Changes to a minibinder for a KTSC domain-containing protein

The target is a KTSC domain-containing protein from Paraburkholderia phytofirmans, possibly just one domain of it.

Target sequence: MQTIIVDHEVKLVDVKFENLTSGGYEDLKVLNTRGASQEFYDVYLYSPKQGIYVFNKELSDIPCLQADAKRKQVIGACFHESSCENWEERYTLSARGVLSLIERRGTYCDPTGQTYFYVDRFKNGKHIYSKVTPLSPSTGQ

Starting binder sequence: MRLLVLRLRRADDEDDVRTLVFPMGAGRTREDIEAYVRELDEANGLRLSDEDFAYLVDQIERLAADPDALVNPTPDGKLPLVPPPA

Co-folded model of the target and the binder:
């Protein structure tokens, strides 16, 4: 048995289980807020050694956190800074809860309003790949 | 607010481990706790007997009143759901 203290109202529907780690255990996600375009979760990783759920701040700070169980990865699906600057981040997550950024992909605009798509890839904290492609003009092409 | 987290193993299937989470809001009555336990029983397929249901509601009510209280076994020393092994 464990007690978790949260700073907000939680309903039964706000509690979710998802396997976020390569360790094969389901982890606890508690919806924290309803943002206009972003959902955050208080994330608790199951610790089989301790037999409890342990809060993970780094994962809790990732907007629209999702698991990609087939790749043993997690995704932050809704990062943004403006209507034009939006991106996803993809991470590996070890069984011990260590995150490593491996990919960032999204859009931005230059001062003329031209939109670009980009992909950045990372290995061991180092930027190893970058590609920028202009997107079609405001006609959505 | 407090979330009570229970990891329970079914006595009739040692590999069947369930995690139950009870959000404890202000002003929860025993009737509110009973409704939550019924909802979780259905959602998780626990198939609680009336005795096991009443016991689980009693334990949740005790833990809601005193978060440091220990969960006691049933009066007969049996649990319908047991903590998973360490």
């Amino acid at each position: 048995m464990q007690t978790i203290i949260v700073d907000h109202e939680v309903k039964l529907v706000d509690v979710k289980f998802e396997n976020l780690t390569s360790g094969g255990y389901e982890d606890l996600k508690v919806l924290n807020t309803r943002g206009a375009s972003q959902e955050f979760y208080d994330v608790y990783l199951y610790s089989p050694k301790q037999g409890i759920y342990v809060f993970n701040k780094e994962l809790s700070d990732i907007p629209c956190l999702q698991a990609d169980a087939k790749r043993k990865q997690v995704i932050g699906a809704c990062f943004h800074e403006s209507s034009c600057e939006n991106w996803e981040e993809r991470y590996t997550l070890s069984a011990r809860g260590v995150l490593s950024l491996i990919e960032r992909r999204g859009t931005y605009c230059d001062p003329t309003g031209q939109t670009y798509f980009y992909v950045d890839r990372f290995k061991n904290g180092k930027h190893i790949y970058s590609k920028v492609t202009p997107l079609s003009p405001s006609t959505g092409q | 607010m407090r979330l009570l987290v229970l990891r329970l193993r079914r006595a009739d299937d040692e590999d069947d481990v369930r995690t139950l989470v009870f959000p404890m809001g202000a002003g929860r009555t025993r009737e509110d706790i009973e409704a939550y336990v019924r909802e979780l029983d259905e959602a998780n397929g626990l198939r609680l007997s009336d005795e096991d249901f009443a016991y689980l509601v009693d334990q949740i009510e005790r833990l809601a009143a005193d978060p440091d209280a220990l969960v006691n076994p049933t009066p007969d020393g049996k649990l319908p759901l047991v903590p998973p092994p360490a």

All structures and binding effects described here are computed predictions, and none is a measurement.

R7->V, in the binder's first strand, ranks worse than the starting design. The arginine lies against target Y46 and hydrogen bonds to it, whereas the valine variant has no reliable docked structure. Valine is short and has no polar group, so it probably cannot replace either interaction. The starting design remains the current lead.

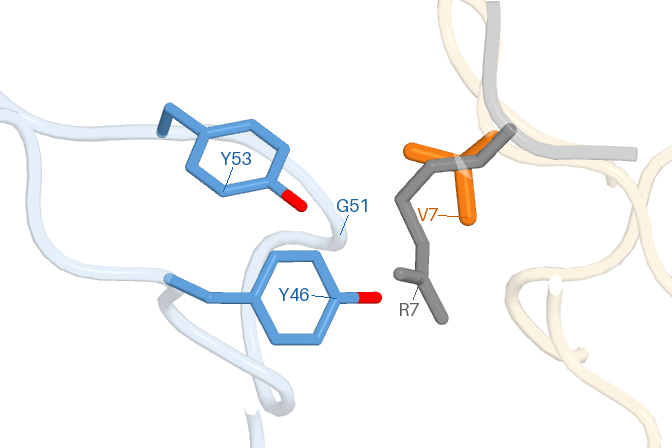
R7->V is shown near target Y46, G51 and Y53, with the old side chain in gray, the new one in orange and target residues in blue. In every panel, a dashed line is a polar contact in that particular model; a bond that most other predictions lack is treated as absent in the text.

E31->A, in the binder's first helix, leaves the score essentially level. Neither glutamate nor alanine keeps a consistent contact with the target, which may be why removing the charge matters so little. The change is not kept.

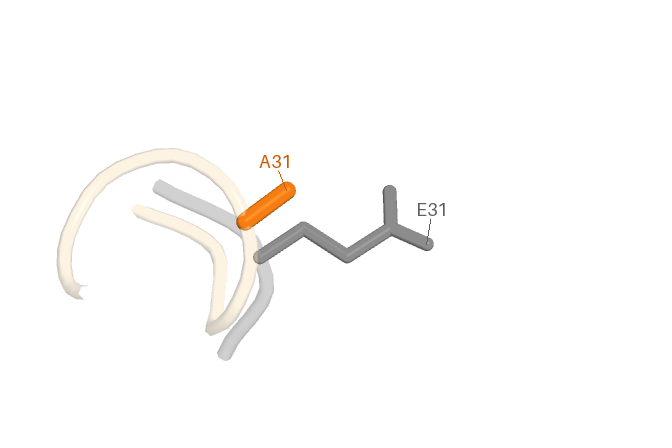
E31->A is shown with no target residue near enough to draw.

P23->R in the binder's second strand, with E39->Q in its first helix, gives a predicted loss. In the current lead, P23 rests on target V10 and E39 on target L12, but the variant cannot be placed with confidence. A long, charged arginine seems a poor substitute for a compact ring beside valine, though the glutamine could also contribute. Both changes are dropped.

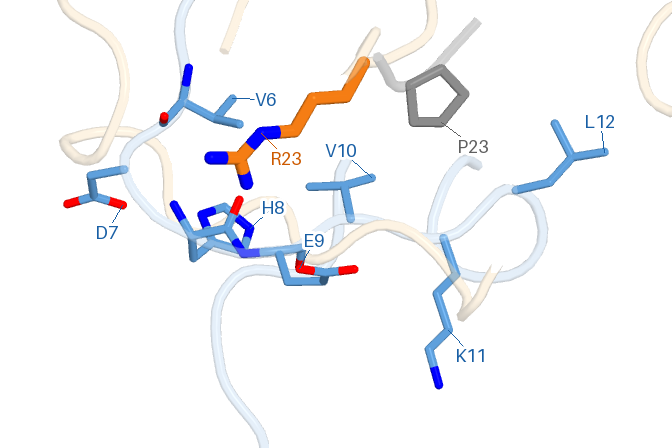
P23->R is shown near target V6 through L12, with the variant laid onto the earlier design's pose.

L40->I, in the binder's first helix, is superior by the score. Both side chains lie against target L12, so the hydrophobic pairing survives while the branch point moves closer to the backbone. The contacts do not explain the improvement. This variant becomes the current lead.

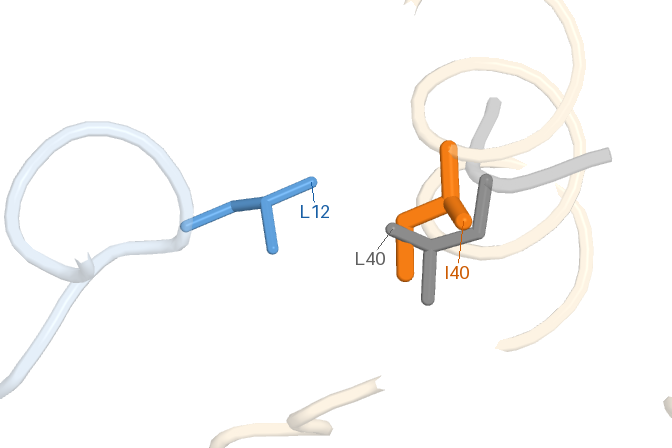
L40->I is shown beside target L12.

T19->L, in the binder's second strand, ranks worse. Threonine touches the aromatic target residues F17 and Y53 and hydrogen bonds to Y53, while the leucine variant's binding mode is uncertain. Leucine adds bulk and removes the hydroxyl, and either could upset the fit against these rings. T19 stays.

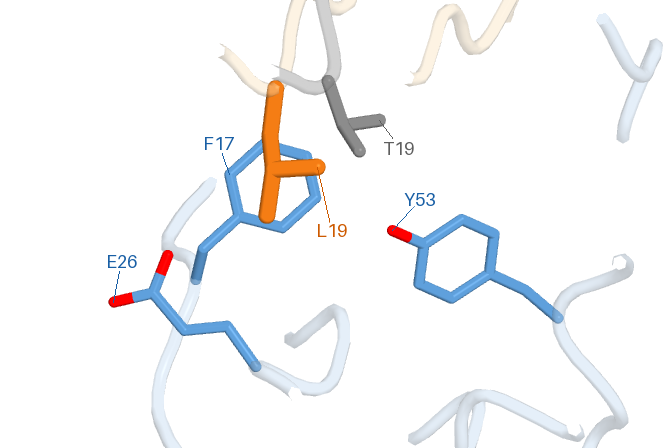
T19->L is shown near target F17, E26 and Y53.

L4->V, in the binder's first strand, is inferior by the score. The leucine only grazes target Q2 and T3, yet with valine no dependable complex emerges. Valine usually suits a strand, and such marginal contacts offer little explanation for the result. The current lead is unchanged.

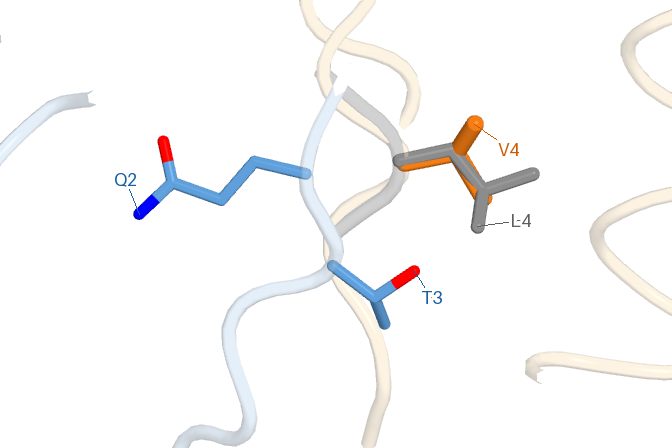
L4->V is shown near target Q2 and T3.

Y36->D, in the binder's first helix, brings a predicted gain. Tyrosine hardly reaches target L12, whereas aspartate sits against it. Binder L4 also gains contact with target M1, and binder P23 with target K11. A carboxylate has no particular attraction to leucine, so the likelier benefit is that removing the large ring lets the surfaces settle together. The current lead now carries D36 and I40.

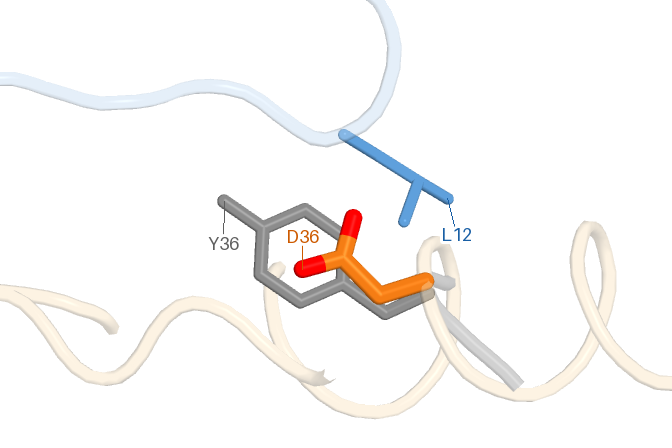
Y36->D is shown beside target L12.

L3->Q in the binder's first strand, with I40->V in its first helix, produces a large predicted loss. L3 pairs through its backbone with target I4, and it nestles among target I4, V6, V10 and V30. I40 covers target L12. The variant has no trustworthy pose. A polar amide in that hydrophobic cluster is a plausible cause, but valine also offers L12 less surface, and the effects cannot be separated. Neither change is kept.

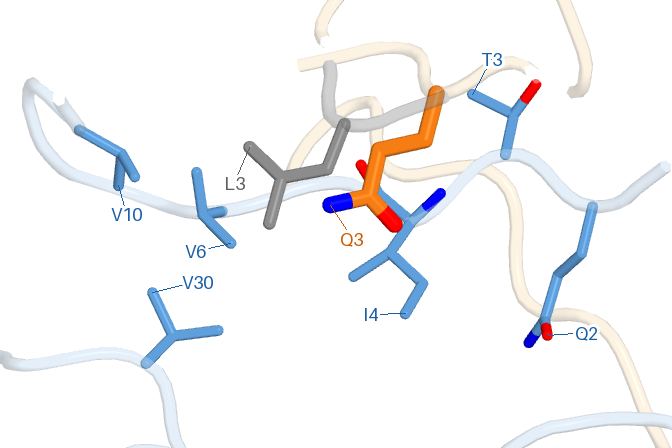
L3->Q is shown near target Q2, T3, I4, V6, V10 and V30, with the variant overlaid on the earlier design's pose.

M1->R, at the start of the binder's first strand, ranks worse. Methionine lies against target V6, E9 and V10. Arginine keeps the backbone hydrogen bond to V6, touches target H8 and E9, and forms a salt bridge with E9, but gives up the packing against the valines. Binder R2 also loses target I5. An exposed ion pair, competing with water, apparently does not repay the lost hydrophobic contact. The binder keeps its methionine.

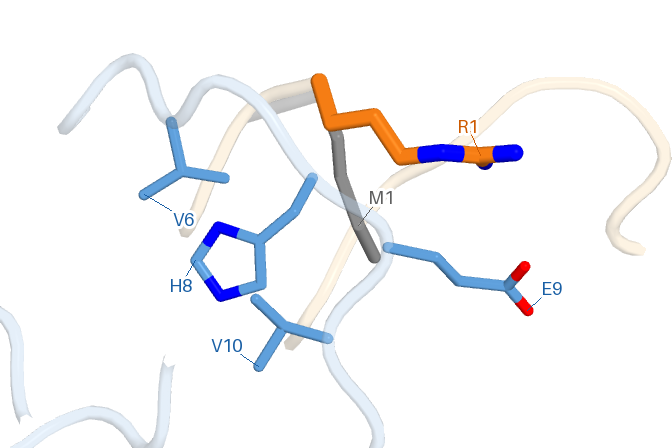
M1->R is shown near target V6, H8, E9 and V10.

T19->S in the binder's second strand, with I40->T in its first helix, is inferior by the score. Serine preserves the contacts with target F17 and Y53, including the hydrogen bond to Y53. The smaller, more polar threonine at position 40 only brushes target L12. Binder R2 also loses target I5, and binder L3 no longer packs against target I4. These contacts point toward position 40, although serine is not tested alone. Both changes are set aside.

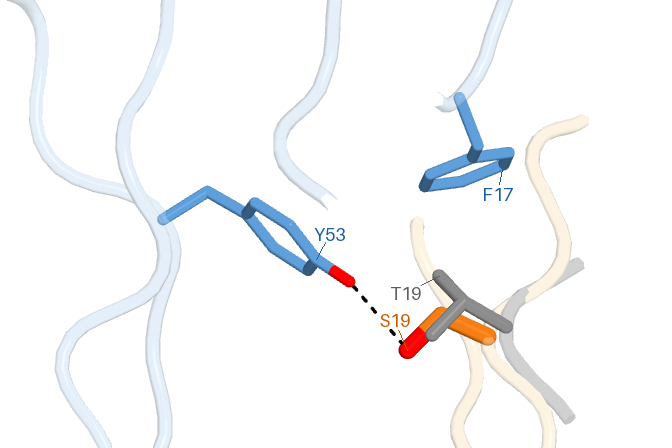
T19->S is shown beside target F17 and Y53.

L3->I and P23->E, in the binder's first and second strands, together rank far worse. In the current lead, L3 fills the hydrophobic cluster around target I4, and P23 lies along target V10, K11 and L12. The variant's placement is unresolved. Isoleucine may have the wrong shape despite being hydrophobic, and glutamate brings charge to a largely nonpolar patch, even with K11 nearby. Either could be responsible, and neither is kept.

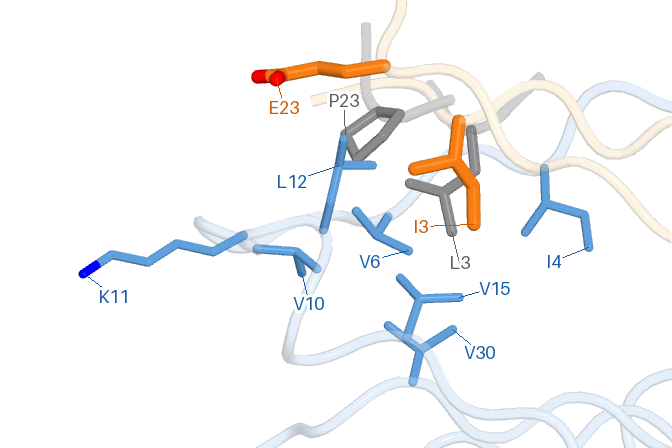
L3->I and P23->E are shown near target I4, V6, V10, K11, L12, V15 and V30.

P23->S in the binder's second strand, with D36->L in its first helix, gives a large predicted loss. Both original residues touch target L12, with P23 also meeting target V10 and K11, and the variant yields no convincing complex. Serine lacks proline's nonpolar ring and backbone restraint, while leucine adds some bulk at position 36. Their shares of the loss are unknown, and the current lead stands.

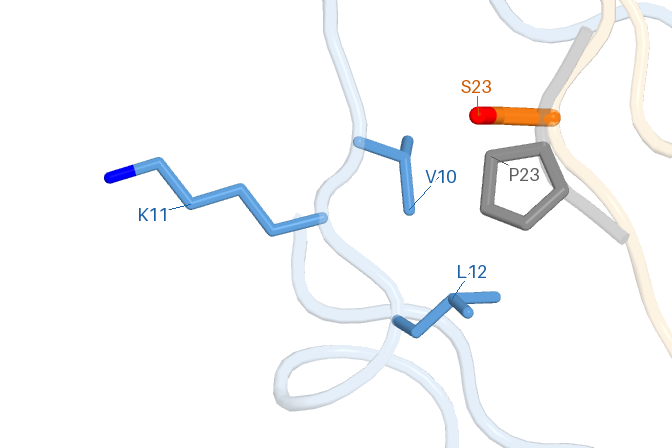
P23->S is shown near target V10, K11 and L12.

I40->L, restoring the original residue in the binder's first helix, ranks about the same. Leucine touches target L12 as isoleucine does, though binder V71 loses contact with target M1. Isoleucine's earlier advantage does not recur now that D36 is present, suggesting that it depends on the surroundings. I40 is retained.

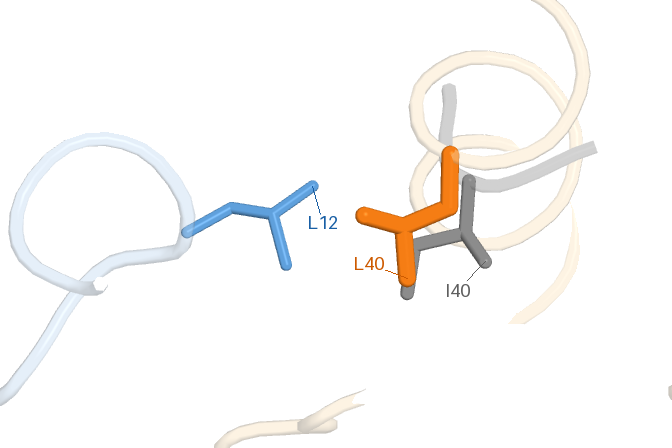
I40->L is shown beside target L12.

D36->W, in the binder's first helix, is far inferior by the score. Aspartate sits against target L12, but tryptophan scarcely touches it, and binder P23 loses both target K11 and L12. Together with the tyrosine result, this suggests that a large ring here holds the surfaces apart. D36 stays.

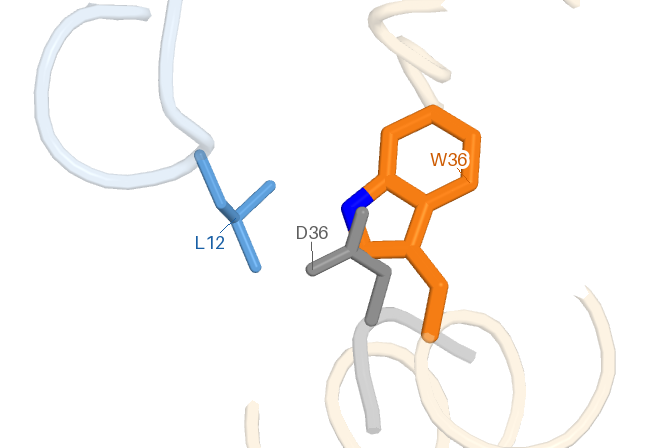
D36->W is shown beside target L12.

L4->Q in the binder's first strand, with A43->R in its first helix, ranks better. Position 4 trades leucine's contact with target M1 for a glutamine that lies against target T3 and hydrogen bonds to it. Alanine 43 has no lasting target contact, whereas the longer arginine reaches target L12 and hydrogen bonds to its backbone. Both new side chains find polar partners, so either or both may account for the gain. The pair enters the current lead.

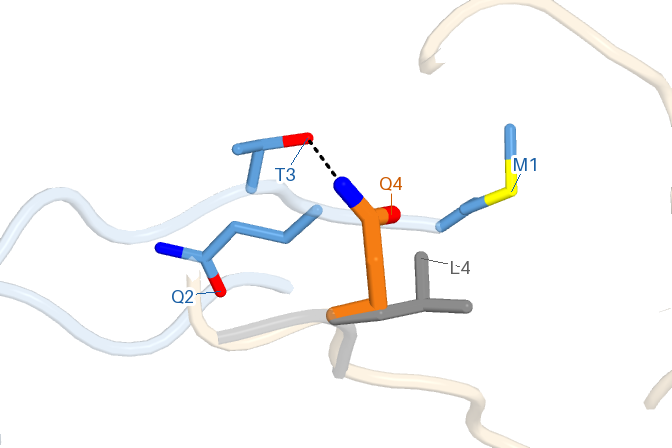
L4->Q is shown near target M1, Q2 and T3.

R7->T and P23->Q, in the binder's first and second strands, result in a large predicted loss. The changes remove the arginine that hydrogen bonds to target Y46 and the proline that lies along target V10, K11 and L12, and no reliable pose remains. Threonine may be too short to reach Y46, as valine seems to be, but the polar glutamine could matter too. Both are discarded.

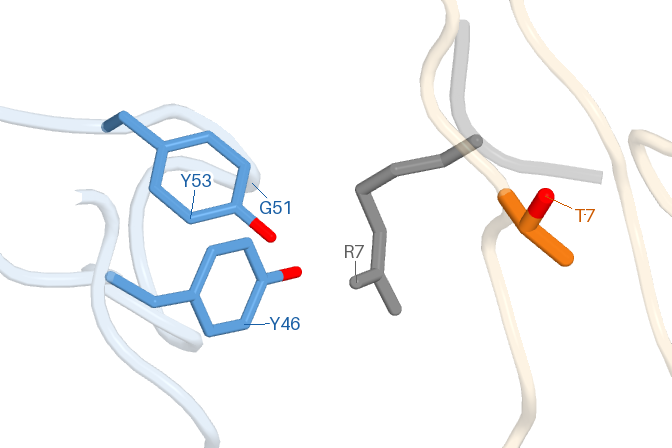
R7->T is shown near target Y46, G51 and Y53, with the variant placed on the earlier design's pose.

P23->S in the binder's second strand, with L63->M in its second helix, ranks far worse. In the current lead, P23 covers target V10, K11 and L12, and L63 touches target M1. The variant cannot be docked with confidence. Methionine is a fairly conservative replacement, and every variant lacking P23 has fared poorly, so suspicion falls on the serine, although it is never tested alone. The current lead is unchanged.

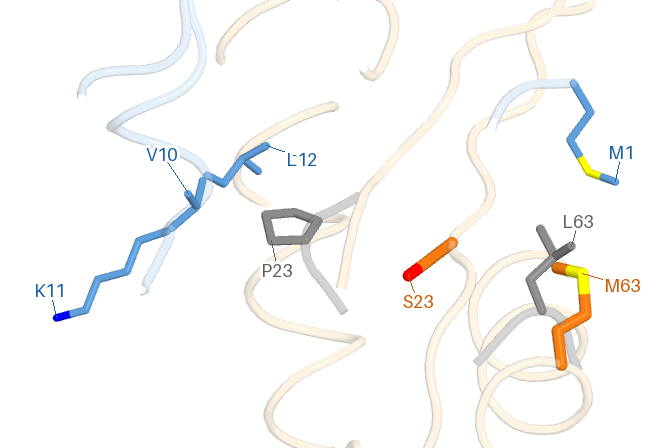
P23->S and L63->M are shown near target M1, V10, K11 and L12, with the variant laid onto the earlier design's pose.

L3->Y and V21->L, in the binder's first and second strands, are together far inferior by the score. L3 fits among target I4, V6, V10 and V30, while V21 meets target V15 and F17. The variant's position on the target is uncertain. Both replacements are larger and may crowd these hydrophobic surfaces, but neither can be singled out. L3 and V21 stay.

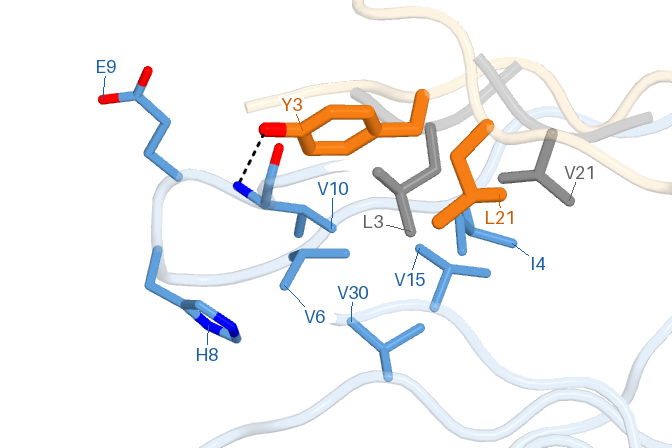
L3->Y and V21->L are shown near target I4, V6, H8, E9, V10, V15 and V30.

M24->L and P80->R, in the binder's second and third strands, give a predicted gain. Neither position has a stable target contact before or after. Elsewhere, binder loop residue P85 gains contact with target Q50 and G51, while binder R43 stops packing against target L12. Removing a proline may let the binder's tail shift, but that is speculative, and the effect cannot be assigned to either change. Both are carried forward.

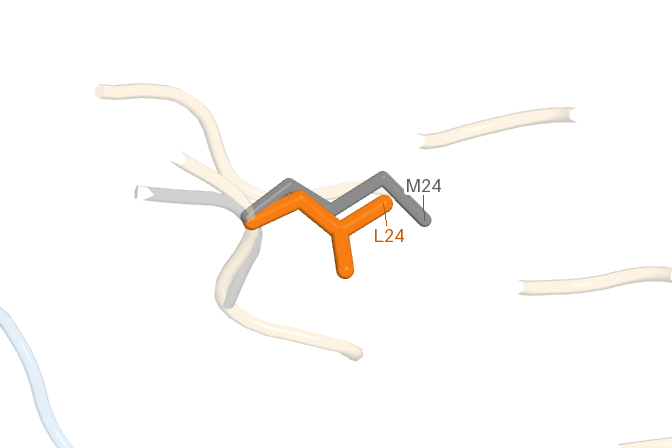
M24->L is shown with no target residue within drawing range.

This last variant is the best overall. It carries L4->Q, M24->L, Y36->D, L40->I, A43->R and P80->R, ranks far better than the starting design, and has a confidently predicted interface.

Final binder sequence: MRLQVLRLRRADDEDDVRTLVFPLGAGRTREDIEADVREIDERNGLRLSDEDFAYLVDQIERLAADPDALVNPTPDGKLRLVPPPA

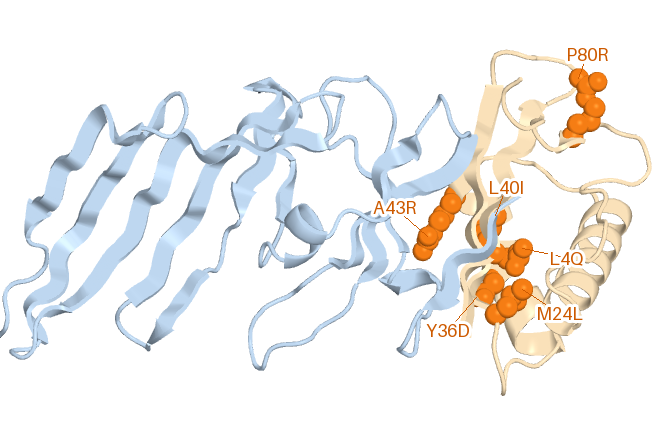
The whole final complex is shown with the target in pale blue, the binder in pale orange and side chains that differ from the start as orange spheres.

The predictions favor a binder whose first strand pairs with the target's, with binder M1, L3 and V5 making backbone hydrogen bonds to target V6, I4 and Q2. They favor hydrophobic side chains of modest size along this edge: methionine at binder position 1, and leucine at 3 in the cluster of target I4, V6, V10 and V30. Binder V21 covers target V15 and F17, and P23 covers target V10, K11 and L12. Replacements at 3, 21 and 23 all rank worse, though always in company with another change.

At the target's aromatic residues, the predictions favor arginine at binder position 7 for Y46 and a small hydroxyl-bearing residue at 19 for F17 and Y53. Around target L12, they favor isoleucine or leucine at binder position 40 and a compact aspartate at 36. Binder Q4 and R43, favored as a pair, add hydrogen bonds to target T3 and the backbone of target L12. The predictions argue against large aromatic rings at binder position 36, against giving up the hydrogen bonds at 7 and 19, and against trading hydrophobic contact at 1 for a salt bridge.